# Covering a helix and a strand of integration host factor

How does a small protein cover a hydrophobic patch while satisfying the charges and backbone groups around it? That was the problem posed by integration host factor subunit beta from Eubacteriales, where the site combined a helical face of valines and isoleucines, a charged rim and a neighbouring strand.

The target sequence: MIKSDLVNALAEMDYCKNQVGEVISDIFRVIAEALVEGEKVTIRGFGTFEVKTRKGHLVQDAHTKQKKMMDDYQTIVFKPGDNLKDAVKYRDADRLTLLSRAEK

The starting binder, a helical minibinder of 75 residues: SELVKKARELYRDAKRRLKKSNSPEAQSDILESIRRLLREVRENRRDREDIAEIITIALEIVIEVFRAIRRRKNS

Every structure and every effect on binding here came from computation, and none was measured. Each round was compared with the best design so far, the reference. Replaced residues always belong to the binder, and the residues they contact belong to the target.

## The helical face and the strand beside it

Round one changed arginine 35 to leucine and isoleucine 69 to methionine. The arginine, in the binder's second helix, had formed salt bridges with Glu22 and Asp26; the isoleucine, in its third, had rested on Cys16 and Lys17. If tested, this variant should come out behind the reference. Met69 reached Val20, but Leu35 kept only its packing against Glu22 and Val23, and the missing salt bridges probably mattered.

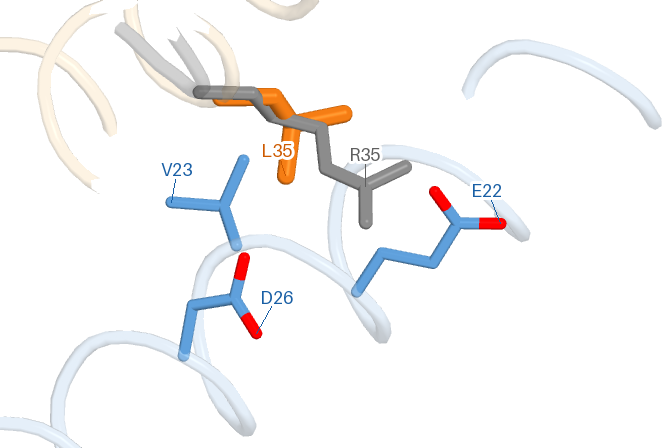
Arginine 35 to leucine near Glu22, Val23 and Asp26, with the old side chain gray, the new one orange and target residues blue. Only one of the repeated predictions is pictured each time, with dashes for its possible hydrogen bonds; the description keeps to bonds found in a majority of the models.

Round two changed glutamate 32 to asparagine and alanine 52 to serine. The glutamate had grazed Gln19, and the alanine, in the third helix, had sat against the strand at Thr42. In the prediction, this variant engaged the target far more strongly, and it became the reference. Asn32 hydrogen-bonded to Gln19, Ser52 to the backbone of Thr42, and the binder's Thr56 to the backbone of Arg44. Small polar groups seemed to suit these edges, though neither replacement could be credited alone.

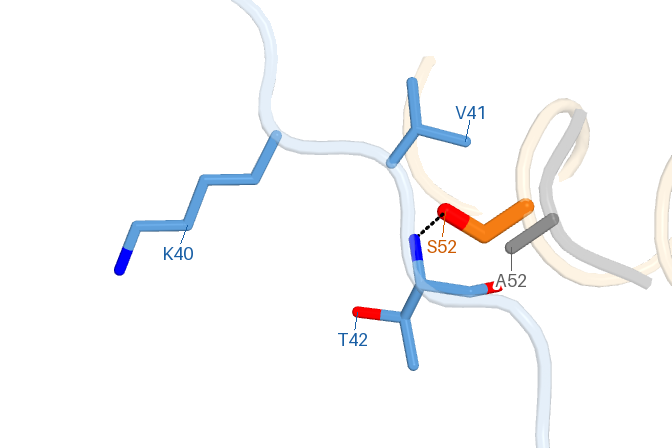
Alanine 52 to serine beside Lys40, Val41 and Thr42.

Round three changed leucine 31 to phenylalanine and threonine 56 to leucine. Leu31 had lain across Gln19, Val20 and Val23, while Thr56 had held the Arg44 backbone. By the model's account, the pair likely diminished binding greatly. Phe31 added Cys16, and Leu56 met Ile43 and Arg44 without the hydrogen bond. The binder's Ile55, Ala58 and Leu59 each lost a hydrophobic partner, suggesting that the extra bulk shifted the fit.

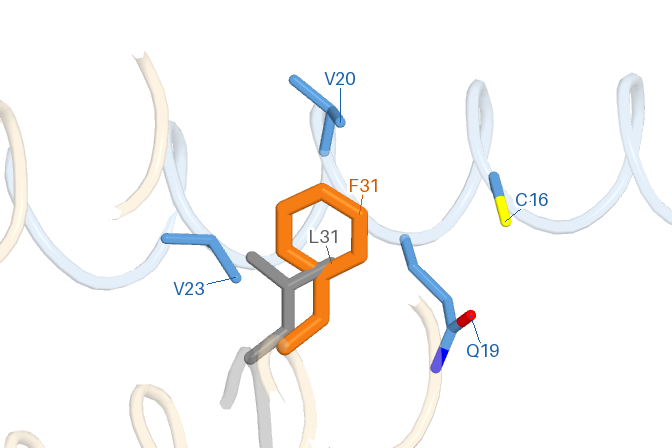
Leucine 31 to phenylalanine among Cys16, Gln19, Val20 and Val23.

## The charged rim and the hydrophobic centre

Round four changed arginine 42 to glutamate and aspartate 47 to asparagine. The arginine had paired with Glu33 but sat close to Arg29; the aspartate, in a loop, had no lasting partner. The variant was expected to equal the reference, which stayed. Glu42 paired with Arg29 and now sat close to Glu33, apparently trading one attraction and one repulsion for their opposites. Asn47 remained unengaged.

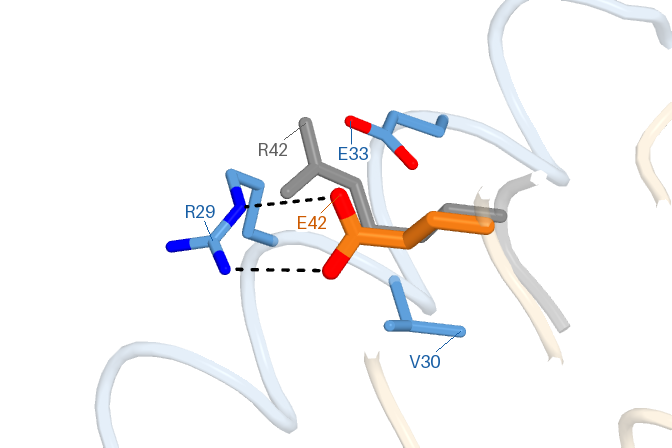
Arginine 42 to glutamate near Arg29, Val30 and Glu33.

Round five changed arginine 48 to leucine and leucine 59 to isoleucine. In this reference, the loop arginine had no consistent contact, and the leucine lay against Ile27 and Ile43. A test should find the variant level with the reference, so it was not kept. Leu48 found no partner, and Ile59 retained both, as seemed reasonable for a hydrophobe of equal size.

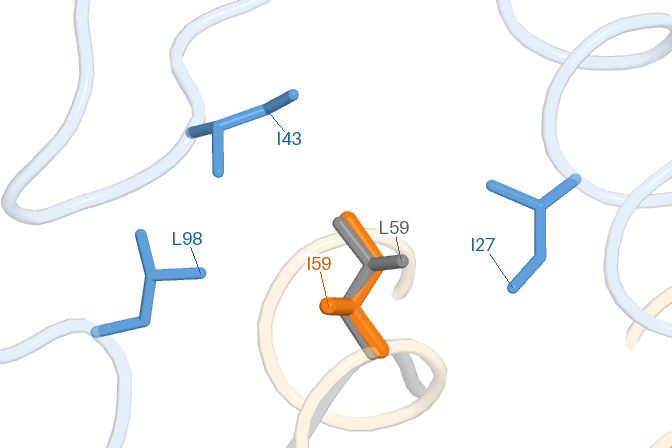
Leucine 59 to isoleucine near Ile27, Ile43 and Leu98.

## The polar edges

Round six changed serine 28 to glutamine and serine 52 to arginine. The serines had hydrogen-bonded to Gln19 and the Thr42 backbone, respectively. As modelled, the variant engaged the target far less strongly than the reference. Gln28 lay against Tyr15 and Cys16, and Arg52 still touched Thr42, but both hydrogen bonds were gone. The longer side chains probably overshot their partners.

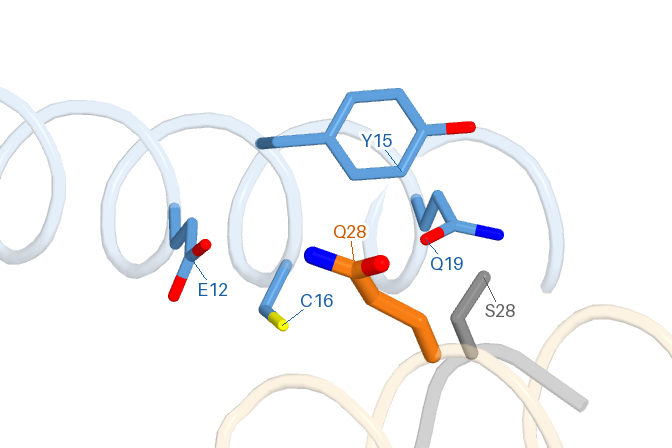
Serine 28 to glutamine near Glu12, Tyr15, Cys16 and Gln19.

Round seven changed tyrosine 11 to lysine and threonine 56 to glutamate. The tyrosine, in the first helix, had leaned on Arg101, and the threonine had bonded to the Arg44 backbone. From what the model said, the pair likely enhanced binding, and it became the reference. Lys11 had no stable contact. Glu56 kept the backbone bond, took over a salt bridge to Arg44 from the binder's Glu53, and nestled against Ile43 and Leu99. That made it the likelier contributor, although it was never tried alone.

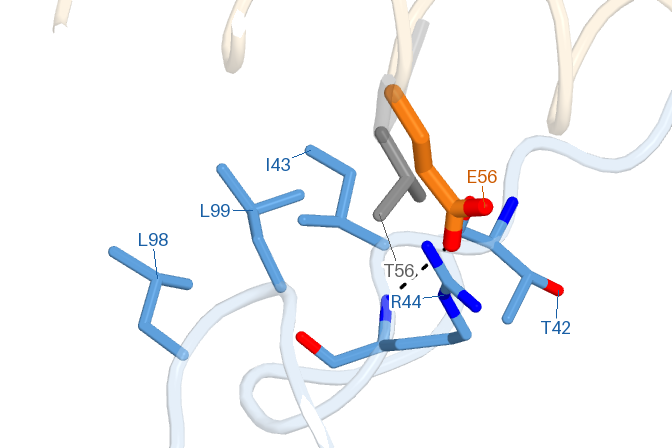
Threonine 56 to glutamate near Thr42, Ile43, Arg44, Leu98 and Leu99.

Round eight changed leucine 38 to lysine and glutamate 56 to methionine. Leu38 had covered Asp26, Ile27 and Val30, and Glu56 had gripped Arg44. The variant was expected to fall far short of the reference. It could not be placed reliably on the target, so its contacts were unknown. A charge on the hydrophobic patch and the loss of an acidic partner for Arg44 were both plausible causes.

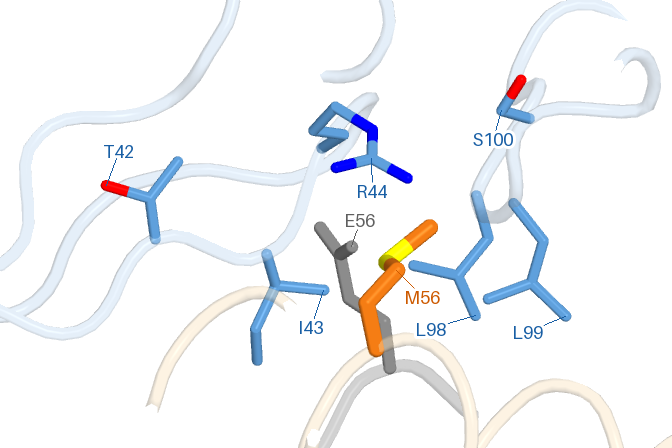
Glutamate 56 to methionine near Thr42, Ile43, Arg44, Leu98, Leu99 and Ser100.

## The periphery and the region around Cys16

Round nine changed glutamine 27 to methionine and isoleucine 69 to methionine. The glutamine had just brushed Cys16, and the isoleucine had rested on Cys16 and Lys17. If tested, this variant should come out even with the reference, which was retained. Met27 made only glancing contact, while Met69 added Met13 and Val20 for no evident gain. This pointed to Leu35 as the likelier liability in round one.

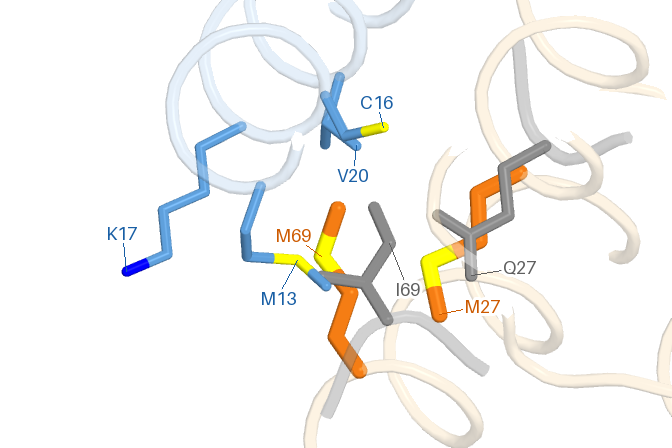
Isoleucine 69 to methionine and glutamine 27 to methionine near Met13, Cys16, Lys17 and Val20.

Round ten changed lysine 19 to arginine and glutamate 25 to arginine, in the first and second helices. Neither had held any target residue. The variant was computed to engage the target about as strongly as the reference, and was set aside. Neither arginine found a partner, which presumably explained the indifference.

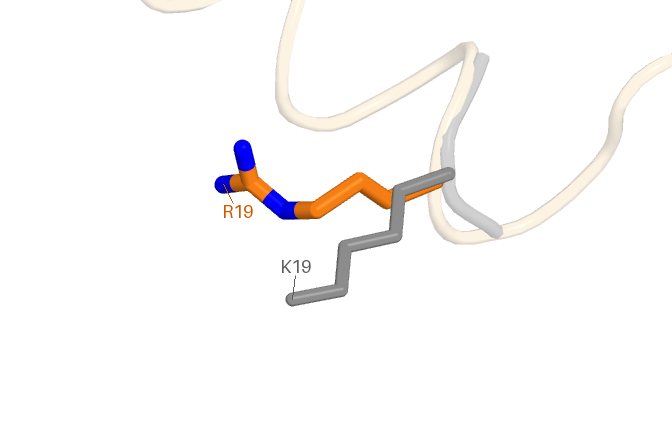
Lysine 19 to arginine, with no target residue close enough to draw.

Round eleven changed proline 24 to arginine and serine 52 to methionine. The proline had touched Glu12 from the second helix, and the serine had bonded to the Thr42 backbone. According to the model, these replacements likely weakened binding sharply. Arg24 contacted Cys16 instead, and Met52 moved to Lys40 and Val41 with no hydrogen bond. The binder's Ile55 and Glu56 also lost strand contacts, perhaps because methionine pushed their helix away.

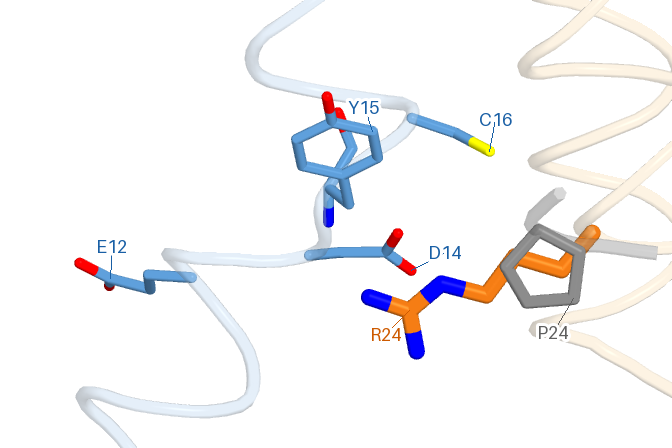
Proline 24 to arginine near Glu12, Asp14, Tyr15 and Cys16.

## Along the target's helix

Round twelve changed glutamine 27 to tryptophan and arginine 42 to leucine. Gln27 had skimmed Cys16, while Arg42 had spanned Arg29, Val30 and Glu33, pairing with the last. The variant was expected to fall short of the reference. Trp27 settled on Met13 and Cys16. Leu42 kept the packing without the salt bridge, and the binder's Arg45 and Arg48 lost theirs to Glu37 and Glu39. Its Arg39 gained one to Asp26, apparently too little to compensate.

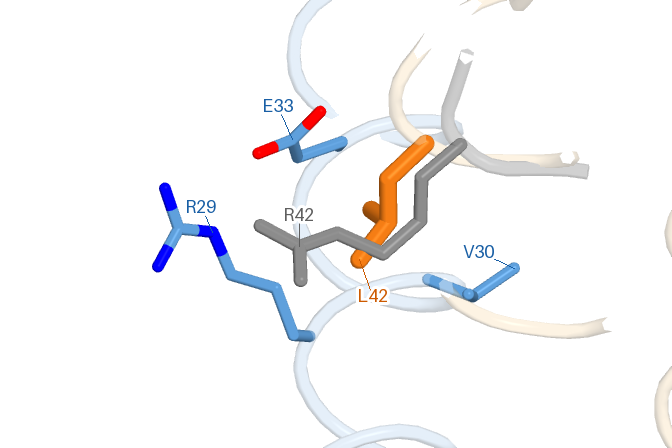
Arginine 42 to leucine near Arg29, Val30 and Glu33.

Round thirteen changed leucine 31 to tyrosine and serine 52 to tyrosine. The leucine had covered Gln19, Val20 and Val23, and the serine had held Thr42. In a test, this variant should finish far behind the reference. Tyr31 kept the same neighbours, and Tyr52 bonded to the Lys40 backbone instead. The binder's Ile55 lost Val41 and its Glu60 lost Arg44, again suggesting crowding at the strand.

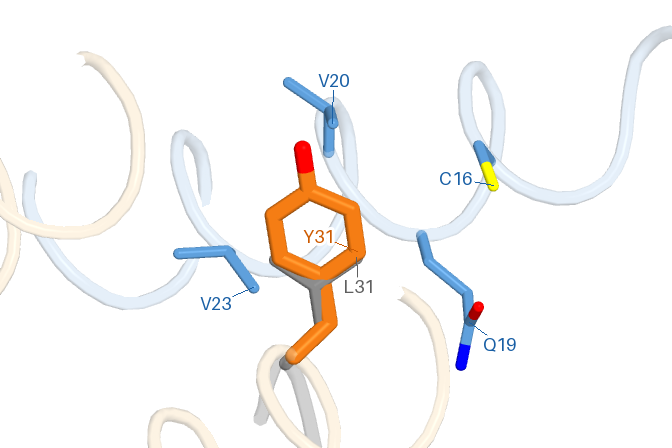
Leucine 31 to tyrosine among Cys16, Gln19, Val20 and Val23.

Round fourteen changed leucine 31 to phenylalanine and arginine 35 to lysine. Both had touched Val23, and the arginine had bridged Glu22 and Asp26. The modelled variant engaged the target less strongly than the reference. Phe31 gained no partners, Lys35 paired only with Glu22, and the binder's Val62 lost Val20. Either the ring's bulk or the missing salt bridge could have been responsible.

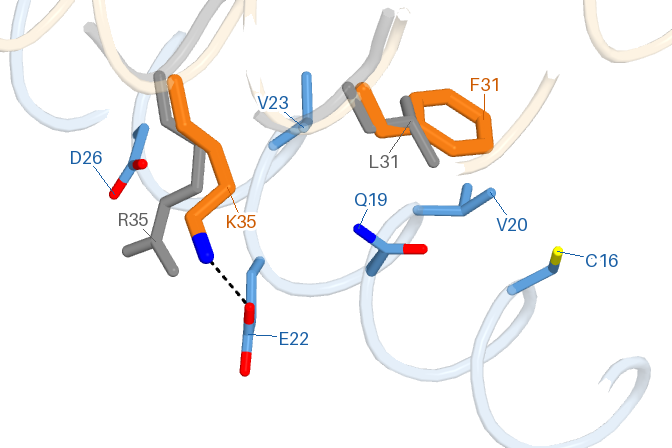
Leucine 31 to phenylalanine and arginine 35 to lysine near Cys16, Gln19, Val20, Glu22, Val23 and Asp26.

Round fifteen changed arginine 35 to lysine and arginine 72 to glutamate. The former had bridged the same two acids; the latter, late in the third helix, had scarcely reached Met13. From what the model said, the pair likely left binding unchanged, and the reference stood. Lys35 again held Glu22 without Asp26, Glu72 was unengaged, and the binder's Arg45 gained Glu33. Lysine thus seemed tolerable, casting suspicion on Phe31 in the previous round.

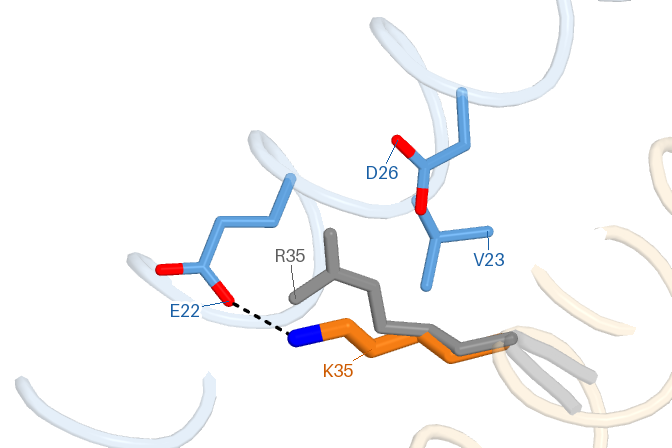
Arginine 35 to lysine near Glu22, Val23 and Asp26.

Round sixteen changed isoleucine 34 to arginine and leucine 59 to valine. Ile34 had rested on Val23, and Leu59 on Ile27 and Ile43. The variant was expected to fall far below the reference. No trustworthy arrangement of the complex emerged. Arginine may have buried a charge, and valine may have left a cavity.

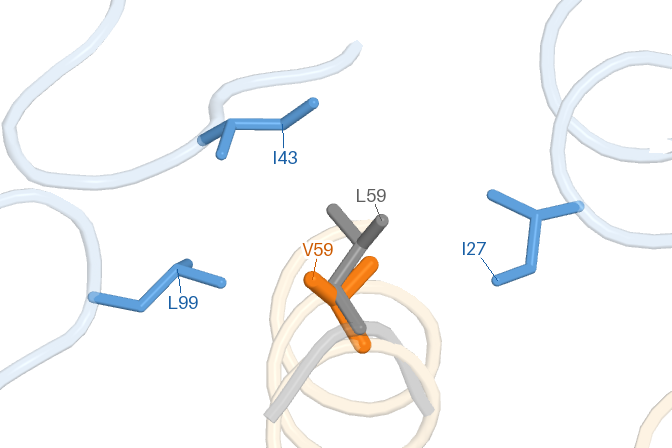
Leucine 59 to valine near Ile27, Ile43 and Leu99.

## The whole interface

The best design came from round seven and carried Lys11, Asn32, Ser52 and Glu56. It was predicted to bind far better than the start, with a confidently modelled interface.

Its sequence: SELVKKARELKRDAKRRLKKSNSPEAQSDILNSIRRLLREVRENRRDREDISEIIEIALEIVIEVFRAIRRRKNS

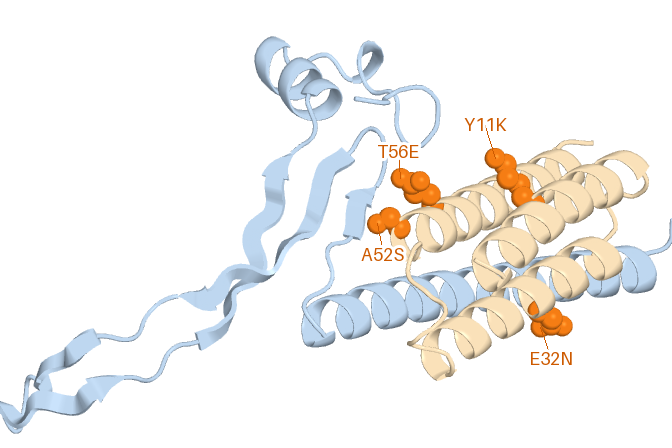
The final complex, with the target pale blue, the binder pale orange and side chains differing from the start as orange spheres.

Since replacements came in pairs, the preferences at single positions remained inferences. The predictions favored an aliphatic centre, with the binder's Leu31, Ile34, Leu38, Ile55, Leu59 and Val62 covering the target's Val20, Val23, Ile27, Val30 and Ile43. Isoleucine also served at 59, whereas every variant with a ring at 31 or a charge at 34 or 38 fell behind.

Around that centre, the predictions favored short hydrogen-bonding residues at binder positions 28 and 32 for the target's Gln19, a positive charge at 35 for Glu22, and either charge at 42. Along the strand, they favored serine at 52 for the Thr42 backbone and glutamate at 56 for Arg44. Bulk at 52 and purely hydrophobic side chains at 56 were the things to avoid there: on this target, extra packing did not appear to make up for well-placed polar bonds.